# Reading a binder interface on inositol monophosphatase 2-like, one substitution at a time

The target is inositol monophosphatase 2-like, from Schizophora.

Target sequence: MTYNYTEKELKTYYDVALEQVNKCGQIFMEGYRKSKLDAKVKDAYWDFVTVYDVQIEQTLCQSLKAAFPESIFIGEEETSSTKNKMKLTDAPTWILDPIDGTTNFMHKLPFSAISLALTINKQLVMGVVYNPAANELYSAWKANGAYLNGQRIHVSGARKVCNTK

Starting binder design: MNIKEAQKQVTDQAYEFAISMLKDKELTKEEKEELRKKIEEGVKEIFKKGYGDIKSIDDLTSKQLIQLAKFIIIALKVEAEN

Backbone model:
């Protein structure tokens, strides 16, 4: 069974997701700043991360379900607390990691980023990785390219050749 | 199906997702190989931490799927930066 969607409908999912993730940046930064001011040790940091994980997840779940009632929402906190065996269906499915807080994150993303993905027909069709502290909102959606802060970015090749002569 | 074959199937599916995001840019052969390698590494990490029989993306748990989606997005970001 397949879920039919048009590129226009996918753009609507994408635009709403970007808006809602961007709004969560203010929530993220409020907690991030309070954690740096109030916490002397990383134990206090982990406590703040947990509270803001739940707040961001609840905010995104509420807004995305309101905009797309047919979609399924899977949050990191909800997944940890209930069931690990939920398999993908063909329905539009949001997958959220509200704060990608592992200390071993490999590249230039710091240990604090909001990550959101959408699958339709068990296929990944968009992704958003937002680091509010660095003001970096990366996104990509199927067949439409990758973006940084709303500006189209070209993956690699053009950058590598533009600095000749 | 053994684990190596399952890893390859999941890697192939995830690579197709990543490539499908890149509308206007044809990657070089080297860039495609690097992207696939990053995705393969993420899939192997999922299988190290995974439980049960995984034969395709359809078999991933919600936790495994969110990890895979994160790996794909990060791999796209890294390729855009380099």
């Amino acid at each position: 069974m397949t879920y039919n969607y048009t590129e226009k409908e996918l753009k609507t999912y994408y635009d709403v997701a970007l808006e809602q993730v961007n709004k969560c940046g203010q929530i993220f930064m409020e907690g991030y700043r309070k954690s740096k001011l109030d916490a002397k040790v990383k134990d206090a940091y982990w406590d703040f991360v947990t509270v803001y994980d739940v707040q961001i997840e609840q905010t995104l779940c509420q807004s995305l379900k309101a905009a797309f009632p047919e979609s399924i929402f899977i949050g990191e906190e909800e997944t940890s607390s209930t069931k690990n065996k939920m398999k993908l269906t063909d329905a539009p499915t949001w997958i959220l990691d509200p704060i990608d807080g592992t200390t071993n994150f490999m590249h230039k993303l710091p240990f604090s980023a909001i990550s959101l993905a959408l699958t339709i027909n068990k296929q990944l069709v968009m992704g958003v990785v937002y680091n509010p502290a660095a003001n970096e909102l990366y996104s990509a959606w199927k067949a439409n390219g990758a973006y940084l802060n709303g500006q189209r970015i070209h993956v690699s090749g053009a950058r590598k050749v533009c600095n000749t002569k | 199906m053994n684990i190596k074959e399952a890893q390859k199937q999941v890697t192939d599916q995830a690579y197709e997702f990543a490539i499908s995001m890149l509308k206007d840019k044809e990657l070089t052969k080297e860039e495609k190989e690097e992207l696939r390698k990053k995705i393969e590494e993420g899939v192997k990490e999922i299988f190290k931490k995974g439980y049960g029989d995984i034969k395709s993306i359809d078999d991933l748990t919600s936790k495994q799927l969110i990890q895979l989606a994160k790996f794909i997005i990060i791999a796209l970001k890294v390729e855009a930066e380099n």

Every structure and every change in binding described here is computed; none has been measured.

## Round 1: L60I + A80Y + E81W

The starting design is the first parent sequence. In it, the binder's L60 sits in a loop with no steady contact to the target. A80, late in helix 3, rests against the target's I153, and E81, just beyond, only grazes Y138. What happens when L60 changes shape and two large aromatic rings arrive at the end of the helix?

Result: predicted affinity decreases, and the parent sequence stays as it is. The model finds no clear placement for the new side chains, so contacts cannot explain the loss. Crowding by the bulky rings is one possibility, but the three substitutions are not separated.

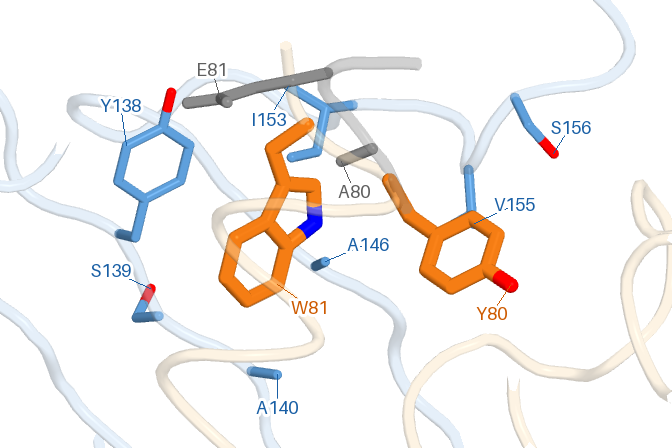
Close-up of A80Y and E81W laid onto the earlier design's pose, with the old side chains gray, the new ones orange, and target residues Y138, S139, A140, A146, I153, V155 and S156 blue. Throughout, dashed lines are the polar contacts of just the one model drawn; a bond that most other predictions lack is treated as absent in the text.

## Round 2: S62E

S62 opens helix 3 of the binder, where its small side chain lightly brushes the target's I74 and T79. Can this spot take a longer, negatively charged residue?

Result: predicted affinity decreases greatly, and S62 stays. E62 has no dependable modelled position. A likely reason is that glutamate is both larger and charged, a poor match for nonpolar I74.

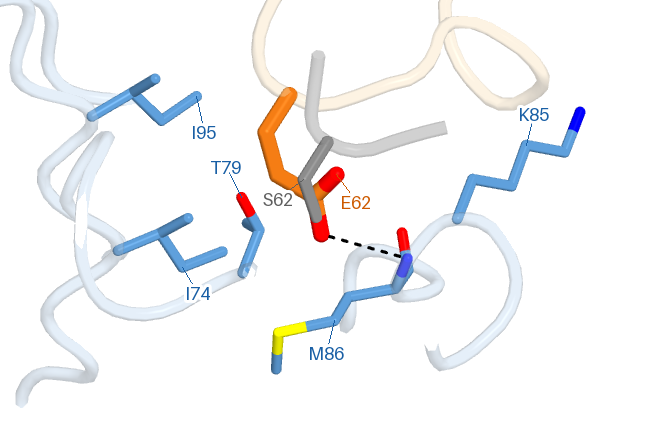
Close-up of S62E, with target residues I74, T79, K85, M86 and I95 drawn.

## Round 3: I74S

I74 lies in helix 3 of the binder and makes only slight contact with the target's F105 and L109. Does it matter if this greasy side chain becomes a small polar one?

Result: predicted affinity is about the same, so the parent sequence is kept. S74 has no steady contact with the target, and A80 also loses its hold on I153. The original contact was probably too slight for its loss to cost much.

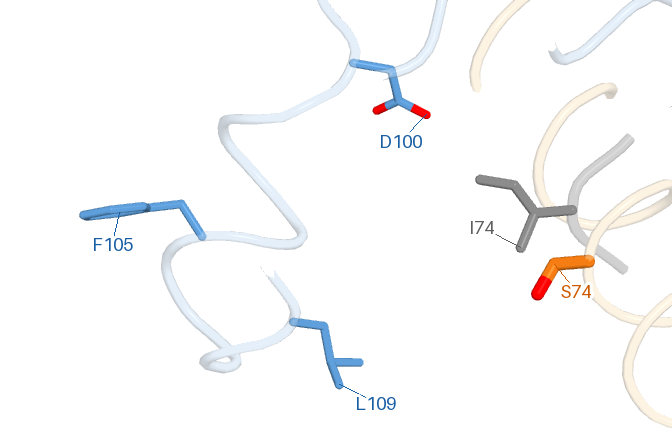
Close-up of I74S, with target residues D100, F105 and L109 drawn.

## Round 4: L65E + E79S + E81R

In helix 3, the binder's L65 presses against the target's L88 and I95, while E79 lies against V155. E81 still grazes Y138. What follows if L65 gains a negative charge, E79 shrinks to serine and E81 switches to a positive charge?

Result: predicted affinity decreases greatly, and none of the three is carried forward. No trustworthy pose emerges. Placing a charge against nonpolar L88 and I95 is a plausible cause, but this trio cannot show which substitution does the damage.

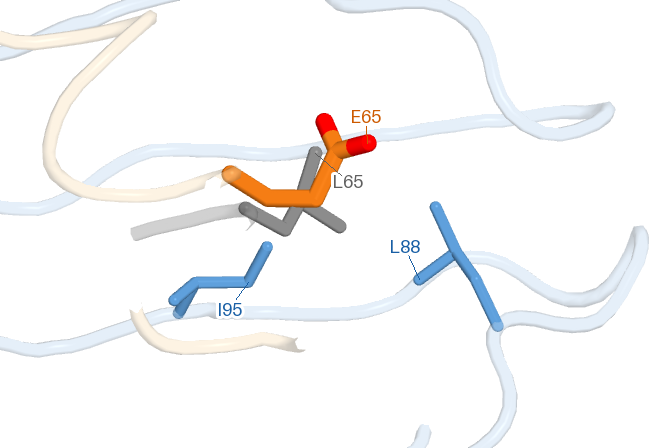
Close-up of L65E, with target residues L88 and I95 drawn.

## Round 5: A69W

A69 sits mid-helix 3, its small methyl group against the target's L124. Would the largest aromatic side chain make better use of this place?

Result: predicted affinity barely moves, and A69 remains. W69 reaches A117, M126 and G127, but the neighboring I73 loses its contact with G127. New nonpolar contact may be offset by what is displaced nearby.

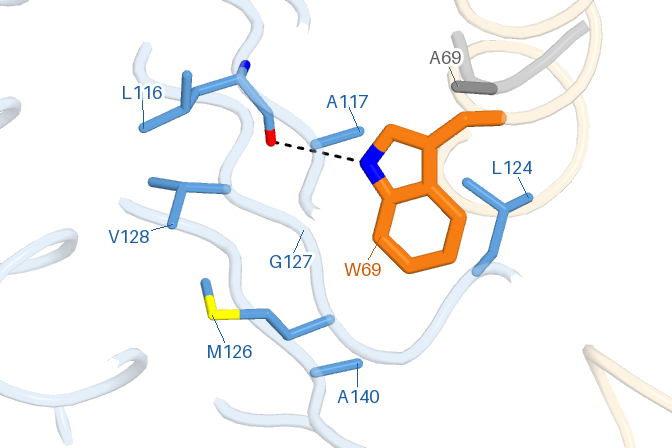
Close-up of A69W, with target residues L116, A117, L124, M126, G127, V128 and A140 drawn.

## Round 6: E81D

E81, at the binder's tail end, has only a glancing contact with Y138. What does shortening it do if the negative charge is kept?

Result: predicted affinity stays level, and the parent sequence is unchanged. D81 now skims R159 instead. One weak contact replaces another, which probably explains why so little changes.

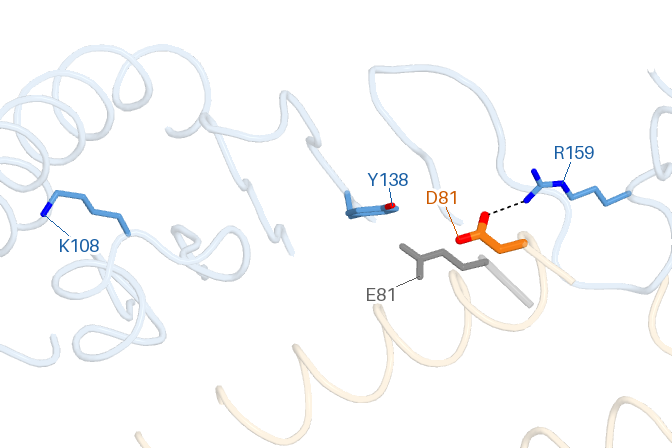
Close-up of E81D, with target residues K108, Y138 and R159 drawn.

## Round 7: S20I

S20, in helix 1 of the binder, lies against the target's K142, and its backbone hydrogen-bonds with the backbone of A143. Is there room, and a welcome, for a branched nonpolar side chain?

Result: predicted affinity decreases, so S20 stays. The model gives no firm position for I20. Isoleucine's extra bulk, with no polar group to offer near K142, may be unsuited to this close approach.

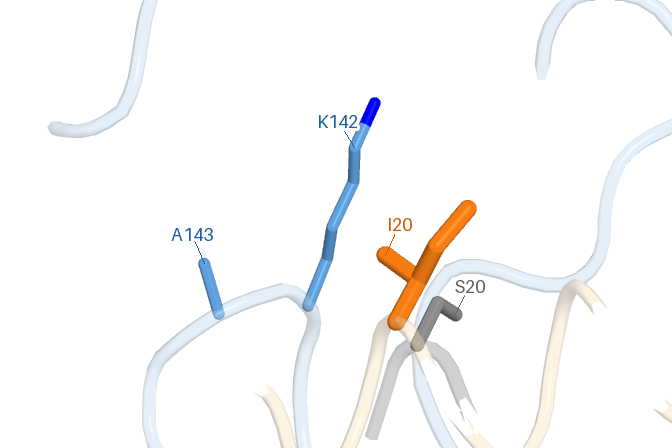
Close-up of S20I, with target residues K142 and A143 drawn.

## Round 8: K23S

K23 is in the loop after helix 1, resting on the target's A143 and N144. What if this long, positive side chain becomes a short hydroxyl-bearing one?

Result: predicted affinity is essentially unchanged, and K23 is retained. The S23 side chain hydrogen-bonds to the backbone of A143 and still touches that residue, but E31 elsewhere loses its hydrogen bond to the backbone of G157. The gain and the loss may roughly cancel.

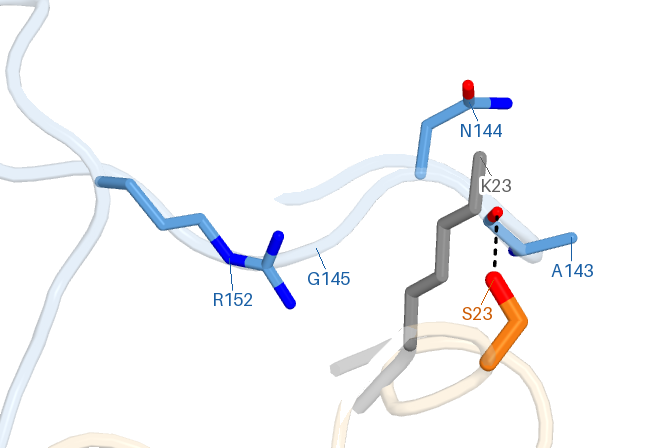
Close-up of K23S, with target residues A143, N144, G145 and R152 drawn.

## Round 9: L27V

L27, in the same binder loop, meets the target's V155. Does trimming it to valine, still nonpolar, make a difference?

Result: predicted affinity shows no real change, and L27 stays. V27 has no steady contact. K23 ends up near R152, another positive charge, while E31 moves against V155. That new contact may partly cover for the lost one.

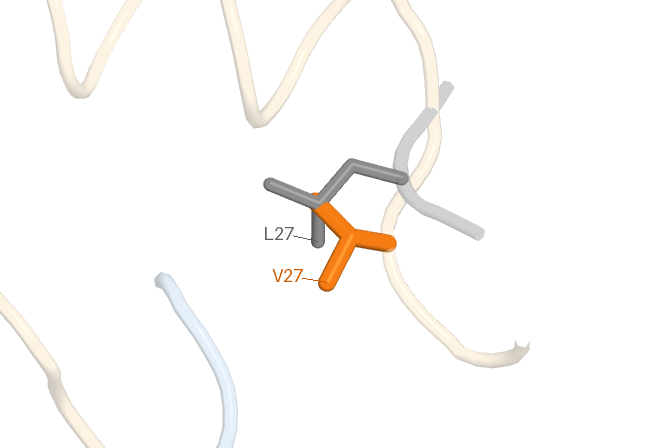
Close-up of L27V, with the old binder laid onto the new pose and no target residue close enough to be drawn.

## Round 10: L65K

L65 returns, this time alone. In the parent sequence it still lies against the target's L88 and I95. How does the position respond to a long, positively charged side chain?

Result: predicted affinity decreases, and L65 is kept. K65 cannot be placed with confidence. The likely problem is a charged group facing a nonpolar patch, a reading that also fits the trio containing L65E.

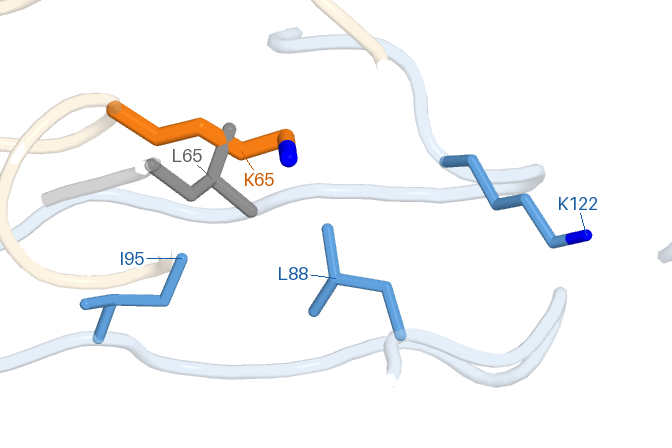
Close-up of L65K, with target residues L88, I95 and K122 drawn.

## Round 11: K23F

K23 also returns, with its contacts to the target's A143 and N144. Serine left the prediction level here; what does a large aromatic ring do?

Result: predicted affinity decreases, and K23 stays. F23 has no reliable pose. A bulky nonpolar ring may fit poorly beside polar N144, whereas small, polar serine is tolerated.

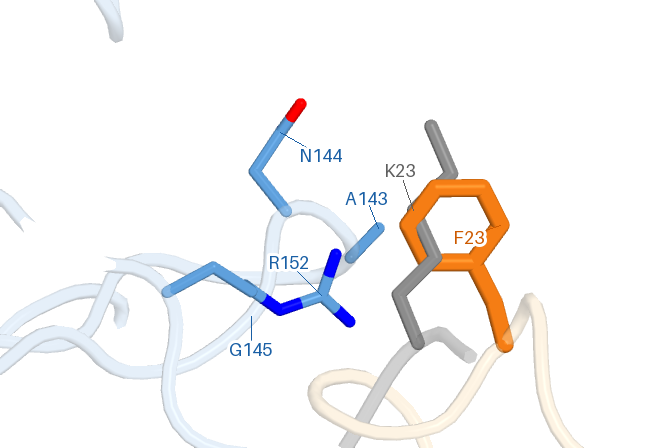
Close-up of K23F, with target residues A143, N144, G145 and R152 drawn.

## Round 12: M21V + K23S + E31Q

The binder's M21, in helix 1, covers the target's A140, W141 and K142, and its backbone pairs with that of G145. K23 touches A143 and N144. E31, in helix 2, lies on S156 and its side chain hydrogen-bonds to the backbone of G157. What is the combined effect of a slimmer residue 21, a shorter residue 23 and an uncharged residue 31?

Result: predicted affinity is about even with the parent sequence, which stays. V21 keeps the G145 backbone pairing and touches A140, G145 and A146. S23 and Q31 make only faint contact, with R152 and V155, while F17 gains K142. Gains and losses appear to balance, though individual effects stay hidden.

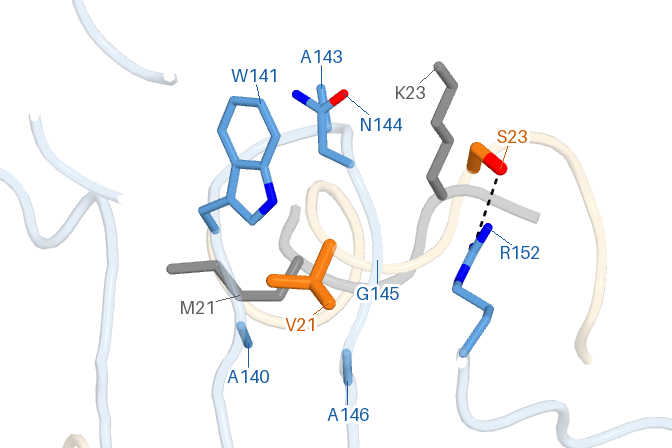
Close-up of M21V and K23S, with target residues A140, W141, A143, N144, G145, A146 and R152 drawn.

## Round 13: A69L

A69 still has only L124 of the target beneath it. Tryptophan made little difference here; what about leucine, nonpolar but smaller than tryptophan?

Result: predicted affinity increases, and A69L joins the parent sequence. The binder shifts, and L69 settles against A117, G127 and V129. F17 gains K142, but E31 loses its hydrogen bond to G157 and L65 its contact with L88. Leucine probably supplies more nonpolar contact than alanine without tryptophan's bulk.

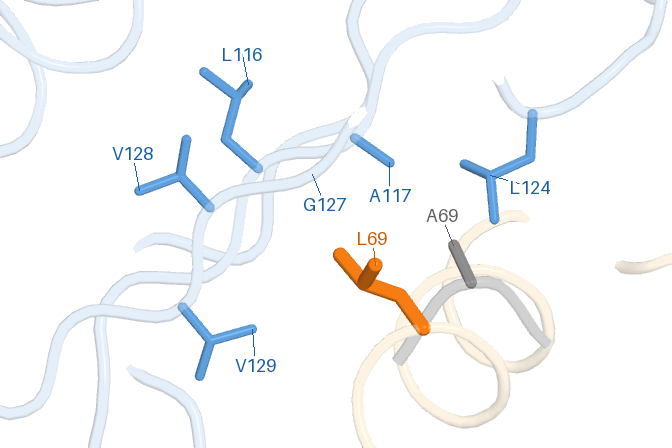
Close-up of A69L, with target residues L116, A117, L124, G127, V128 and V129 drawn.

## Round 14: M21V

With L69 in place, the binder's M21 touches the target's A140, W141, G145 and A146, and its backbone hydrogen-bonds to R152. What does valine do here on its own?

Result: predicted affinity increases, and M21V is carried forward. V21 touches the same four residues, but its backbone now pairs with that of G145. K23 regains A143, while F17 loses K142. The restored backbone pairing may help, though the largely unchanged side-chain contacts do not fully explain the gain.

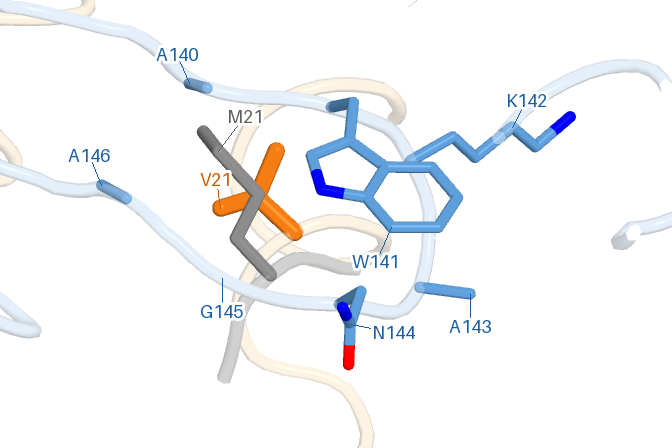
Close-up of M21V, with target residues A140, W141, K142, A143, N144, G145 and A146 drawn.

## Round 15: Q13Y

Q13, in helix 1 of the binder, merely skirts the target's K122. Could a tyrosine, with both a ring and a hydroxyl, find more to do?

Result: predicted affinity increases, and Q13Y enters the parent sequence. The Y13 side chain hydrogen-bonds to the backbones of K122 and L124 and lies against Q123 and L124. I57 gives up its contact with Q123, and L65 gains one with L124. Tyrosine's mix of polar and nonpolar character likely suits this strand edge.

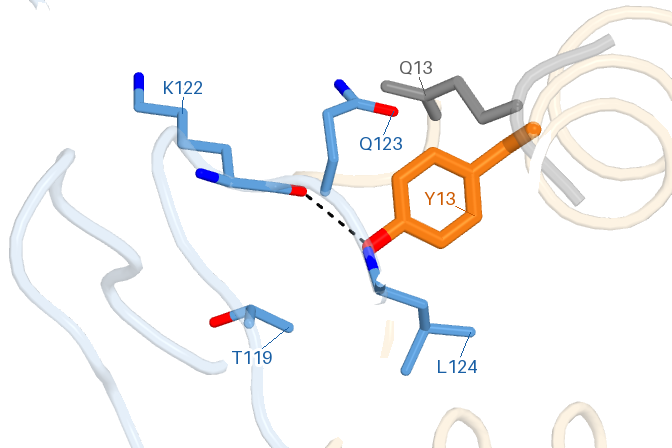
Close-up of Q13Y, with target residues T119, K122, Q123 and L124 drawn.

## Round 16: I73A

I73, in helix 3 of the binder, now sits against the target's V129 and Y138. How much of that side chain is needed?

Result: predicted affinity decreases, so I73 stays. A73 has only a trace of contact with Y138. K77 gains a salt bridge with E136, yet L65 loses L124. The likely cost is lost nonpolar contact, which the new salt bridge does not repay.

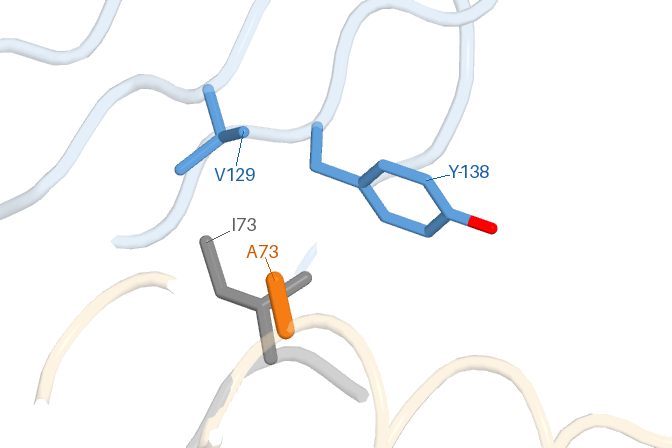
Close-up of I73A, with target residues V129 and Y138 drawn.

## Round 17: K25Q + F71Y + E79L

The binder's K25, in the loop after helix 1, and F71, in helix 3, have no steady contact with the target. E79 lies against V155. What do these three substitutions do together?

Result: predicted affinity increases, and all three are carried forward. The Q25 side chain hydrogen-bonds to the backbones of I153, V155 and S156 and rests on H154. L79 keeps V155, and Y71 still touches nothing steadily. I73 loses V129, while F17 gains W141. Q25's new polar contacts are a plausible contributor, but the credit cannot be divided.

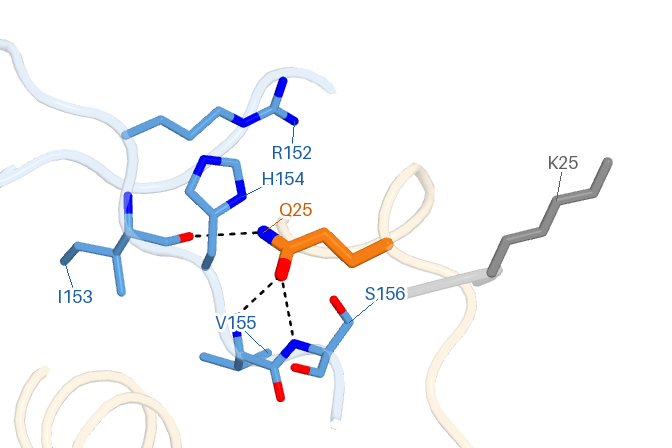
Close-up of K25Q, with the old binder laid onto the new pose and target residues R152, I153, H154, V155 and S156 drawn.

## Round 18: Y13K + F17Y + D59P

The binder's Y13 holds K122, Q123 and L124 of the target, as before. F17 fills a nonpolar area formed by L124, V125, M126, A140 and W141. D59, in the loop before helix 3, forms a salt bridge with K85. What happens when all three change?

Result: predicted affinity decreases greatly, and the parent sequence stands. The pose shifts. K13 and P59 have no steady contact, and Y17 keeps only L124 and V125. K70 gains a salt bridge with D97, but K63 loses its own. Losing several contacts at once probably hurts, though the shares are unknown.

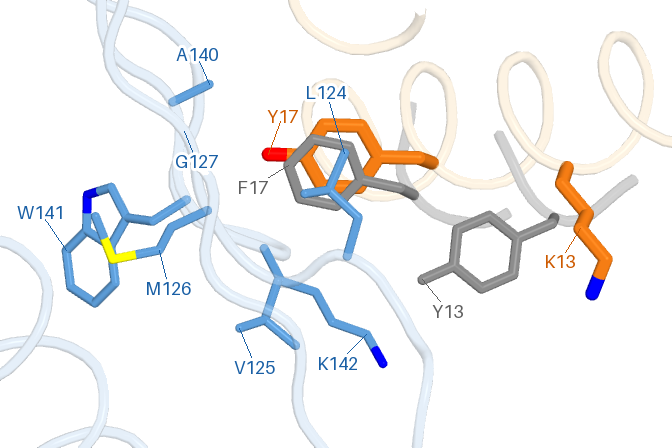
Close-up of F17Y and Y13K, with target residues L124, V125, M126, G127, A140, W141 and K142 drawn.

## The best design

The overall best is the design from Round 17: the start plus Q13Y, M21V, K25Q, A69L, F71Y and E79L. Its predicted affinity is far higher than the start's, and its interface is modelled with confidence. Whether it binds in reality is unknown.

Best binder sequence: MNIKEAQKQVTDYAYEFAISVLKDQELTKEEKEELRKKIEEGVKEIFKKGYGDIKSIDDLTSKQLIQLLKYIIIALKVLAEN

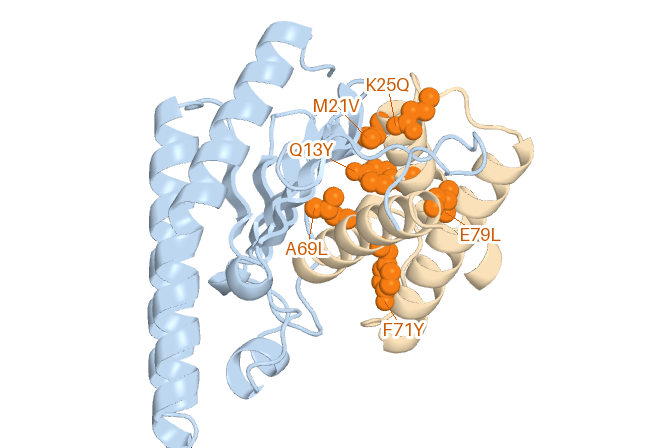
The whole final complex, with the target pale blue, the binder pale orange, and the side chains that differ from the start shown as orange spheres.

## What this target wants from a binder

The predictions favor a nonpolar core on helix 3. Position 69 does best with leucine; tryptophan offers no gain over alanine. Position 73 favors isoleucine over alanine, and position 65 should stay nonpolar, since lysine alone weakens the prediction and glutamate appears in a losing trio.

On helix 1, tyrosine at 13 suits the target's K122 to L124 stretch. Valine at 21 helps once L69 is present, though it was neutral within an earlier trio. Phenylalanine at 17 has a broad nonpolar contact worth keeping, but its replacement was tested only in company.

Close approaches call for restraint. Serine is favored over isoleucine at 20 and over glutamate at 62. Position 23 accepts lysine or serine, but not phenylalanine. Glutamine at 25 and leucine at 79 look promising beside the target's I153 to S156 stretch, with the caveat that they arrived together with F71Y. The salt bridge from D59 to K85 also seems worth preserving, though it was never tested alone.

Positions 27, 74 and 81 tolerate the mild single changes tried, so they offer little leverage. Above all, the predictions advise against putting charge on the nonpolar patch or bulk where the two chains run close.